# A nanobody against a Croceitalea FeoA family protein

The target was a FeoA family protein from Croceitalea: MATVAELKKGQKGIIKEFSDAFLPIKLLELGCLPGNMVELVQVAPLKDPIYINVNGSHISIRRSVAAQIELDIIEDTPVL

The starting nanobody, numbered sequentially rather than by an antibody scheme: EVQLQESGGGLVQAGGSLRLSCAASGSISRVLMHGWYRQAPGKQREVVAVILSRGKTHYVDSVKGRFTISRDNAKNTVYLQMNSLKPEDTAVYYCNVRLKGGGVYDEWGKGTLVTVSS

The two are predicted to dock like this:
């Protein structure tokens, strides 16, 4: 199962599930909900944290947190 | 197309228990998540507990070990068992369902008041 932690810069996915019982509930409040799209926008120079766009909101999370967010990765979509 | 009705709220002394119910009616498409949220006076609505389509549950830290979310698919009903209630649990409790139809959307109940007296 792919997670947010496996996204490449500019890659998108649709959130499916959360893999750990202690996922910060705060992520749900920020929009990390099943069915929402996530895009990897940027990786910090030291490769952690990562910067994601979740349904229009830009947030910064640790890779360890990103690994708990299961998603279906979307194939590259042309920008028109 | 989906309607949610909460019940089970009321006034209870600290240390007591309540069980909230959320009955779903109408045309129910694929459920992604059920949730219980609460809103205390003057505060923003916060998530309390969720149950995902595969049955995994998540709770806000302040209710872990005291509250249990569960689902009865035969009755299209989601429950929140609230034990060891505290005055800070006083809020209007809303049930939510997140659905996949043509797109992803949320339906909300109208809320049920829980008051915990000290």
């Amino acid at each position: 199962m792919a997670t947010v932690a496996e996204l490449k810069k500019g890659q998108k996915g649709i959130i499916k599930e959360f893999s750990d019982a202690f996922l910060p509930i705060k992520l749900l409040e920020l929009g990390c909900l099943p069915g929402n799209m996530v895009e990897l926008v940027q990786v910090a120079p030291l490769k952690d944290p990562i910067y994601i766009n979740v349904n229009g909101s830009h947030i910064s999370i640790r890779r360890s947190v990103a690994a708990q967010i299961e998603l279906d990765i979307i194939e590259d979509t042309p920008v028109l | 197309e989906v309607q949610l009705q909460e019940s089970g709220g009321g006034l209870v002394q600290a240390g007591g228990s309540l069980r909230l119910s959320c009955a779903a009616s109408g045309s129910i498409s694929r459920v992604l998540m059920h949730g219980w949220y609460r809103q205390a006076p003057g505060k923003q609505r916060e998530v309390v507990a969720v149950i995902l389509s595969r049955g995994k549950t998540h709770y806000v830290d302040s209710v872990k070990g005291r509250f249990t979310i569960s689902r009865d698919n035969a009755k299209n009903t989601v429950y929140l068992q609230m034990n060891s209630l505290k005055p800070e649990d006083t809020a209007v409790y809303y049930c939510n369902v997140r659905l996949k139809g043509g797109g992803v959307y949320d339906e909300w109940g109208k809320g049920t008041l829980v008051t915990v007296s000290s």

All structures and binding effects described here were predicted by computation, not measured in a laboratory.

## Round 1

The replacements p.Lys56Leu and p.His58Leu both fell in the binder's CDR2. Lys56 had only grazed target Phe18 and Ser19, while His58 rested on target Ala21.

The variant was predicted to bind the target better and became the parent. Leu56 packed against target Phe18, Asp20 and Ala21, and Leu58 against Phe18, Ala21, Leu23 and Leu28. Covering this largely hydrophobic patch probably outweighed the loss of binder Arg54's backbone hydrogen bond to target Glu17.

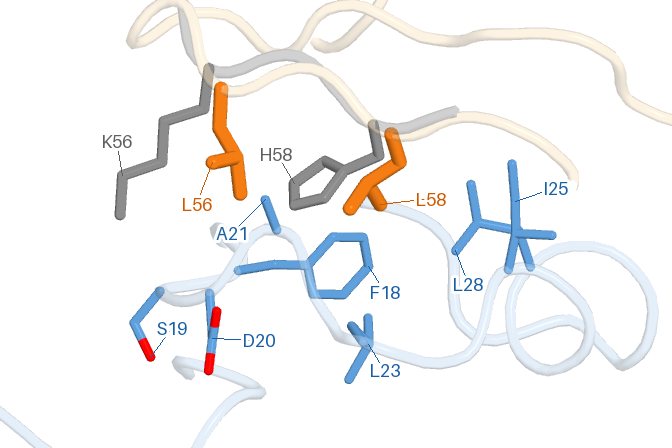
The p.Lys56Leu and p.His58Leu sites near target Phe18, Ala21, Leu23 and Leu28, with old side chains gray, new ones orange and target residues blue. Here and below, any dashes link polar atoms that lie close in one sampled model; the description keeps to bonds found in a majority of the models.

## Round 2

Next, p.Leu56Gly and p.Leu58Ser replaced the same leucines, which lay over target Phe18, Ala21 and their neighbors.

Predicted engagement with the target faded, and the parent stayed. Gly56 made no lasting contact, and Ser58 reached only target Leu23, hydrogen-bonding to its backbone. That bond apparently could not compensate for the lost nonpolar packing.

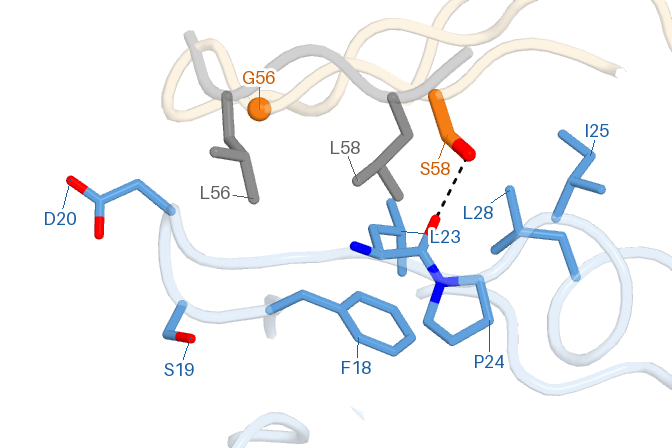
The p.Leu56Gly and p.Leu58Ser sites beside target Phe18, Asp20, Leu23 and Leu28.

## Round 3

This round paired p.Leu32Ile in CDR1 with p.Arg98Tyr in CDR3. Leu32 had touched target Pro34, while Arg98 packed on target Leu33 and hydrogen-bonded to Asn36 and the Pro34 backbone.

The pair made predicted binding much weaker and was dropped. No reliable bound arrangement emerged. Tyrosine may have been unable to reproduce arginine's hydrogen bonds, though the isoleucine could also have contributed.

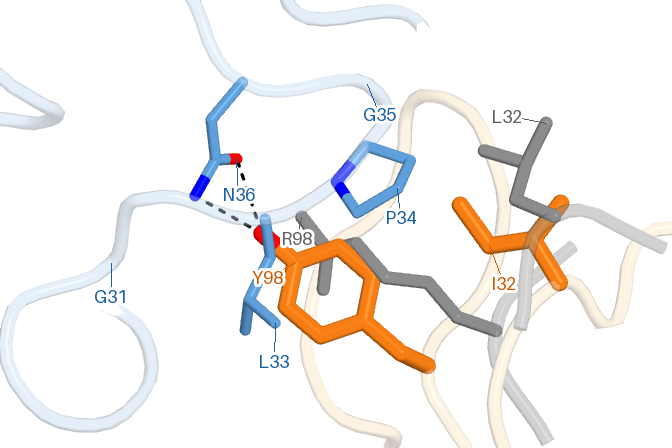
The p.Leu32Ile and p.Arg98Tyr sites near target Leu33, Pro34 and Asn36.

## Round 4

Back in CDR2 came p.Arg54Ser and p.Thr57Pro. Arg54 had formed salt bridges with target Glu17 and Glu70, whereas Thr57 merely brushed target Ala21.

We would expect binding far weaker than the parent's, and neither replacement was kept. Ser54 scarcely reached target Glu17, and Pro57 had no persistent contact. Losing the charge pairing was a likely cause, and proline may also have strained the backbone.

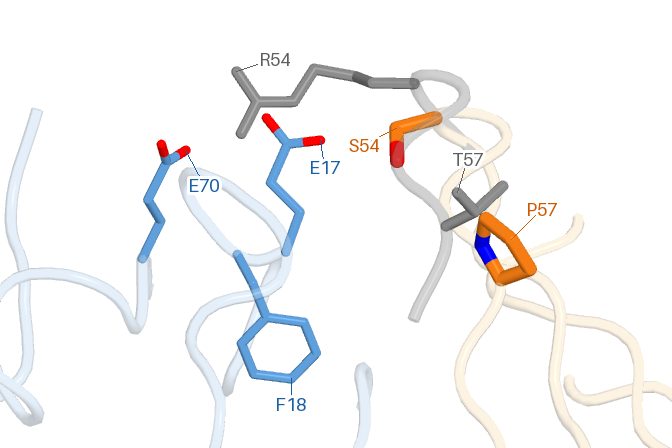
The p.Arg54Ser and p.Thr57Pro sites with target Glu17, Phe18 and Glu70.

## Round 5

The binder was altered by p.Ser53Arg in CDR2 and p.Lys100Gln in CDR3. Ser53 had hydrogen-bonded to target Glu17; Lys100 had no stable partner on the target.

The modelled grip tightened, and this variant became the parent. Arg53 made a backbone hydrogen bond to target Glu17, and binder Arg54 regained its own. Gln100 stayed clear of the target. A better-seated CDR2 could explain the gain, although neither replacement was tested alone.

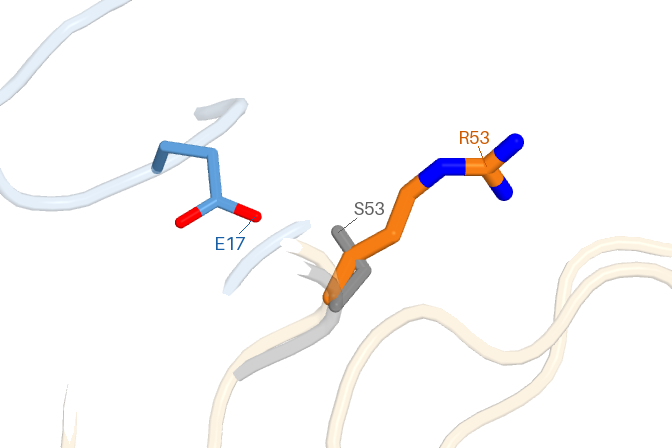
The p.Ser53Arg site next to target Glu17.

## Round 6

The replacements p.Thr57Ser and p.Leu58Thr changed adjacent CDR2 residues. Thr57 had skimmed target Ala21, and Leu58 now spanned target Phe18, Ala21, Leu23, Ile25 and Leu28.

This form was predicted to perform worse than the parent and was set aside. Ser57 made no steady contact. Thr58 hydrogen-bonded to the target's Leu23 backbone and still touched Leu23 and Ile25, but lost the rest. Like serine, it seemed too short and polar for the patch.

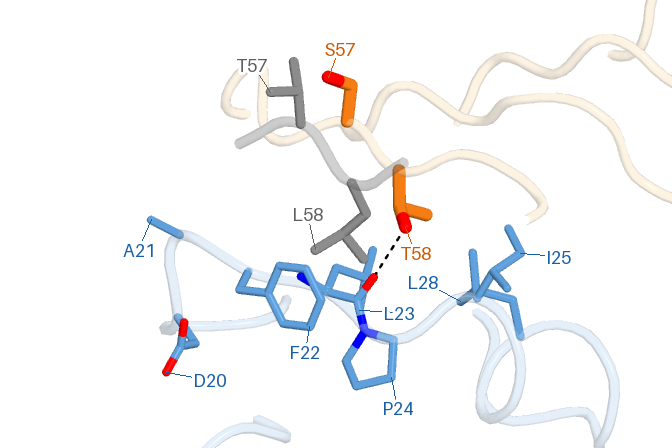
The p.Thr57Ser and p.Leu58Thr sites near target Ala21, Leu23, Ile25 and Leu28.

## Round 7

Here p.Met33Arg in CDR1 accompanied p.Arg54Asn. Met33 had packed on target Leu33 and Pro34, while Arg54 bridged target Glu17 and Glu70.

The variant was predicted to bind far worse, so the parent stood. The complex could not be modelled with confidence. Placing a charge against nonpolar residues and removing one from beside the glutamates were both plausible causes.

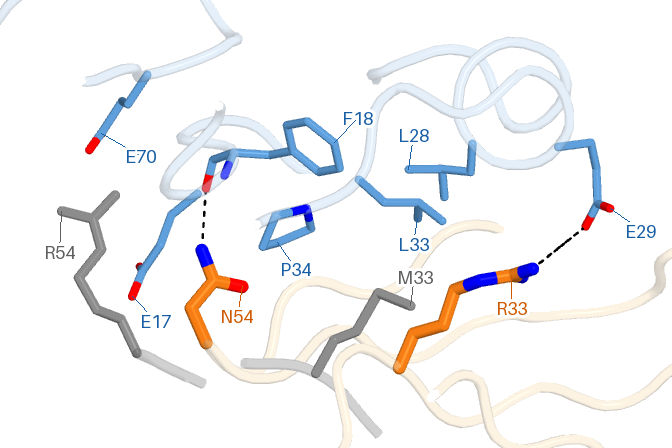
The p.Met33Arg and p.Arg54Asn sites with target Glu17, Leu33, Pro34 and Glu70.

## Round 8

This round combined p.Leu52Thr in CDR2 with p.Val104Pro in CDR3. Leu52 had lain against target Glu17 and Phe18, and Val104 against target Gly35.

Engagement likely intensified, by the prediction, and the variant became the parent. Thr52 hydrogen-bonded to target Glu17 while still touching Phe18, and Pro104 kept the Gly35 contact. Binder Arg54 exchanged its Glu17 salt bridge for a hydrogen bond to the target's Phe18 backbone, and binder Met33 shifted from target Leu33 to Leu28. A small hydroxyl-bearing residue may have suited this polar edge, though proline might also have helped by stiffening CDR3.

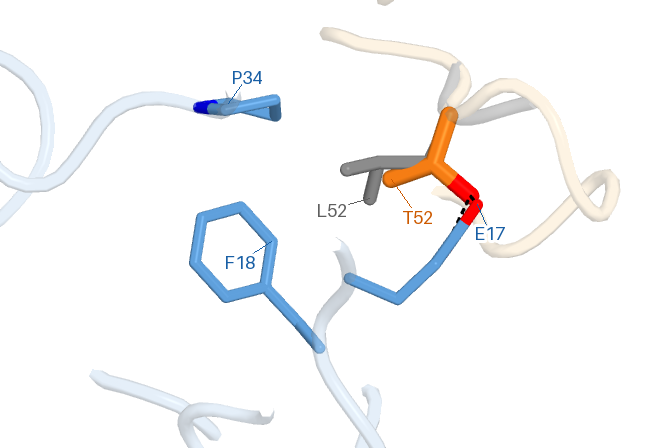
The p.Leu52Thr site beside target Glu17 and Phe18.

## Round 9

The replacements p.Leu56Met and p.Leu58His revisited the CDR2 leucines, which together covered the target's patch from Phe18 to Leu28.

They made predicted binding weaker and were not retained. Met56 lost target Phe18. His58 touched target Phe18 and Ala21, hydrogen-bonding to the latter's backbone, but lost Leu23, Ile25 and Leu28. Again, a polar bond appeared a poor trade for hydrophobic coverage.

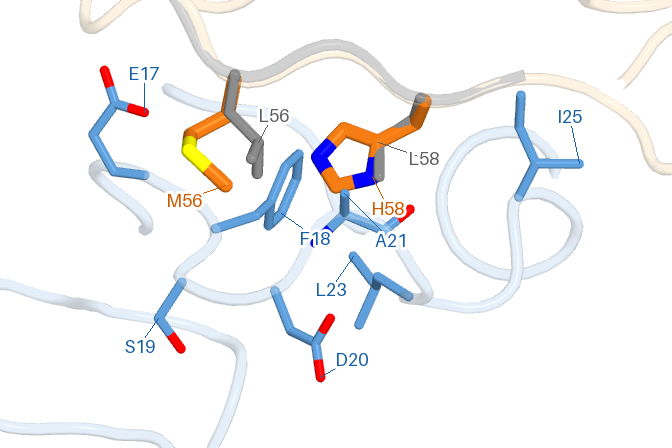
The p.Leu56Met and p.Leu58His sites near target Phe18, Ala21, Leu23 and Ile25.

## Round 10

This time p.Leu58His came with p.Tyr59Phe. Leu58 had covered the target's hydrophobic patch, while its CDR2 neighbor Tyr59 only grazed target Ile25.

We would expect much weaker binding than the parent's, and the pair was discarded. His58 touched only target Leu23, and Phe59 remained peripheral. Binder framework residue Val47 also lost its backbone hydrogen bond to target Glu29. The uncovered patch probably accounted for much of the decline.

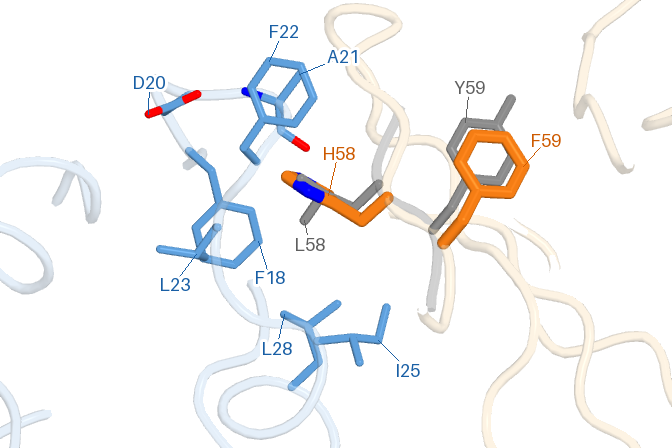
The p.Leu58His and p.Tyr59Phe sites with target Phe18, Leu23, Ile25 and Leu28.

## Round 11

The binder next received p.Leu32Trp and p.Arg53Asn. Leu32 had rested on target Pro34, and Arg53 made a backbone hydrogen bond to target Glu17.

The modelled grip loosened greatly, and the parent was retained. The binder shifted on the target, leaving Trp32 just brushing target Ala21 and Asn53 without a partner. Binder Thr52, Arg54 and Leu58 all lost target Phe18. Tryptophan's bulk may have forced the move, but its effect was not isolated.

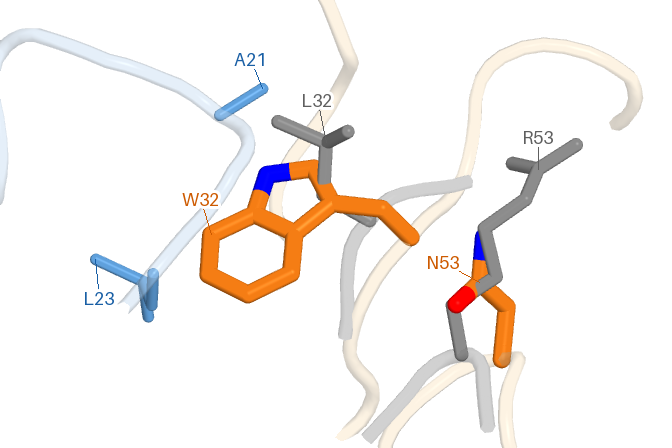
The p.Leu32Trp and p.Arg53Asn sites near target Ala21 and Leu23, with the parent superposed on the variant.

## Round 12

The next pair was p.Arg54Tyr and p.Leu58Ile. Arg54 had hydrogen-bonded to target Glu17 and Phe18 and formed a salt bridge with Glu70; Leu58 occupied the hydrophobic patch.

This form performed worse than the parent in the prediction and went no further. Tyr54 merely packed on target Glu17, and Ile58 lost target Ala21 and Leu28. Both the missing charge and isoleucine's different branching may have mattered.

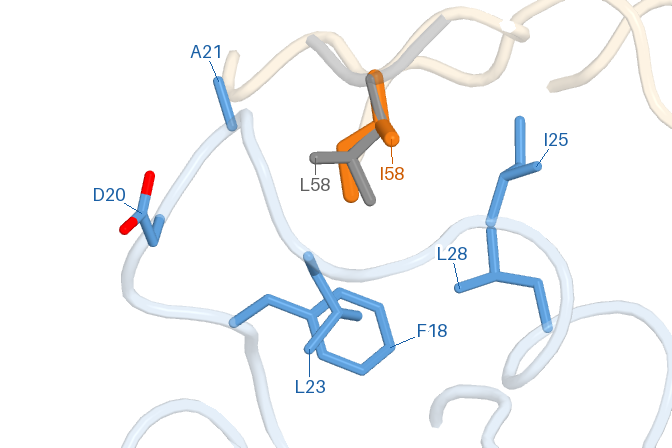
The p.Leu58Ile site among target Phe18, Ala21, Leu23, Ile25 and Leu28.

## Round 13

Here p.Thr52His was joined by p.Arg98Tyr. Thr52 had hydrogen-bonded to target Glu17 and touched Phe18, while Arg98 engaged target Leu33, Pro34 and Asn36.

The variant was predicted to bind far worse and was dropped. As in round 3, no dependable complex was obtained. The shared tyrosine suggested that binder Arg98 was an anchor, although histidine might also have crowded position 52.

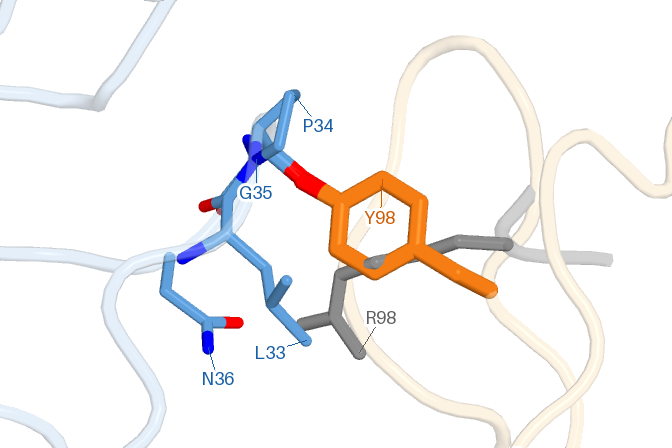
The p.Arg98Tyr site beside target Leu33, Pro34, Gly35 and Asn36.

## Round 14

The replacements p.Arg54Met and p.Leu58Phe changed the arginine paired with target Glu70 and the leucine spanning target Phe18 to Leu28.

Predicted engagement faded, leaving the parent in place. Met54 kept the contacts with target Glu17 but lost those with Phe18 and Glu70. Phe58 covered the patch except for target Ile25. With most packing preserved, the missing polar interactions were a plausible cost.

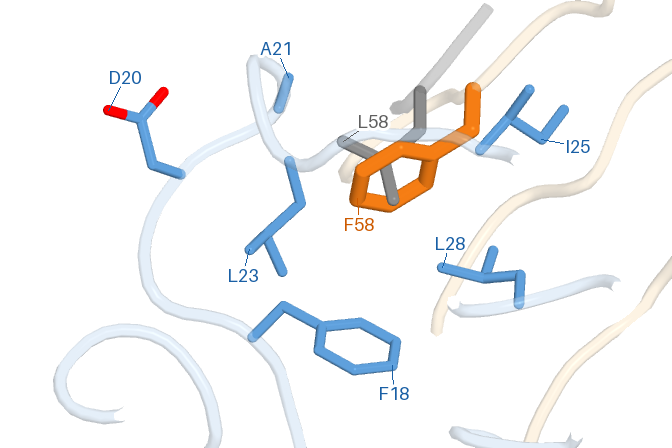
The p.Leu58Phe site among target Phe18, Ala21, Leu23, Ile25 and Leu28.

## Round 15

This round introduced p.Met33Tyr and p.Arg54Lys. Met33 had packed on target Leu28 and Pro34, and Arg54 linked target Glu17, Phe18 and Glu70.

The pair made predicted binding much weaker and was not kept. Tyr33 touched target Leu33 and Pro34 but not Leu28, and binder Val47 lost target Ile25 and its bond to Glu29. Lys54 only packed on target Glu17. Positive charge alone seemed unable to replace arginine, though the bulkier tyrosine may have displaced the interface.

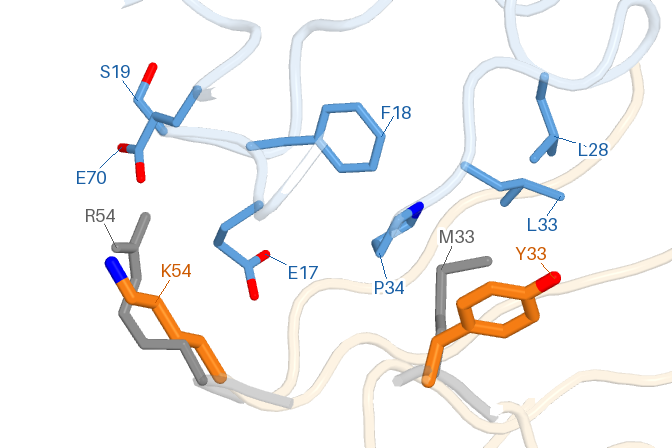
The p.Met33Tyr and p.Arg54Lys sites with target Glu17, Leu28, Pro34 and Glu70.

## Round 16

The binder received p.Thr52Pro and p.Gln100Asp. Thr52 had hydrogen-bonded to target Glu17 and touched Phe18; Gln100 lightly brushed target Gly35.

We would expect binding far below the parent's, and the parent remained. Pro52 kept only the Phe18 contact, and Asp100 made none that lasted. Binder Arg53 and Arg54 lost their backbone hydrogen bonds to target Glu17, although Arg54 recovered its salt bridge there. Proline, which cannot donate a hydrogen bond, probably disturbed this stretch of CDR2.

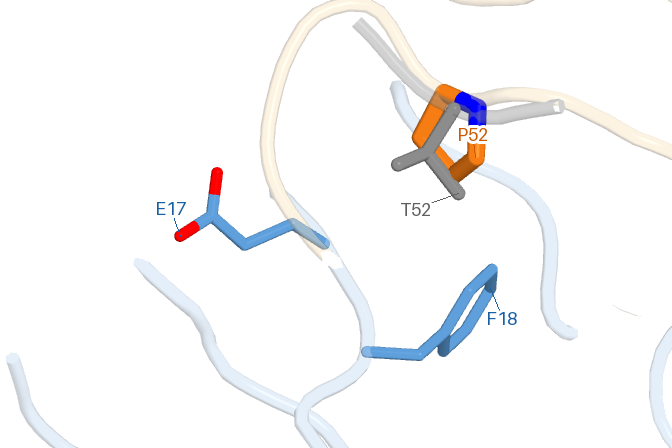
The p.Thr52Pro site next to target Glu17 and Phe18.

## The resulting design

The best design came from round 8 and carried p.Leu52Thr, p.Ser53Arg, p.Lys56Leu, p.His58Leu, p.Lys100Gln and p.Val104Pro. It was predicted to bind far better than the starting nanobody, with a confidently modelled interface.

Its sequence was: EVQLQESGGGLVQAGGSLRLSCAASGSISRVLMHGWYRQAPGKQREVVAVITRRGLTLYVDSVKGRFTISRDNAKNTVYLQMNSLKPEDTAVYYCNVRLQGGGPYDEWGKGTLVTVSS

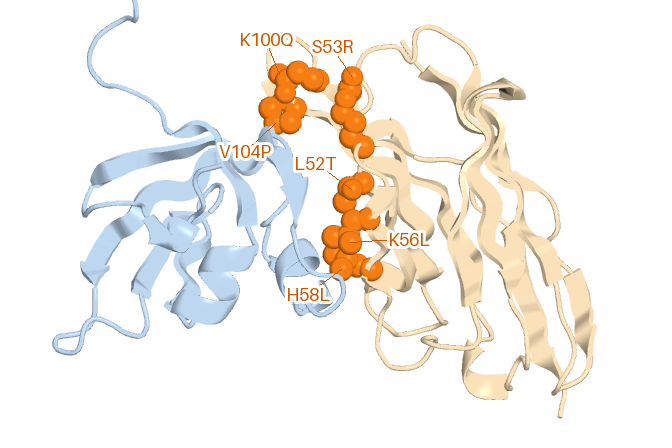
The whole final complex, with the target pale blue, the binder pale orange and side chains differing from the start as orange spheres.

## What this target wants from a binder

Replacements always came in pairs, so individual preferences remained inferences. The predictions favored leucines at binder positions 56 and 58, covering target Phe18, Ala21, Leu23, Ile25 and Leu28. At the polar edge, they favored Thr52, Arg53 and Arg54 in the binder, hydrogen-bonding to target Glu17, with Arg54 also reaching Phe18 and Glu70.

They also favored keeping binder Leu32 and Met33 against target Pro34, and binder Arg98 bonded to Pro34 and Asn36. Framework Val47, Val60 and CDR2 Val50 supplied further packing on target Ile25 and Leu28, though none was varied.

The predictions argued against small or polar residues at binder position 58, bulky or charged ones at 32 and 33, proline at 52 or 57, and giving up the arginines at 54 and 98.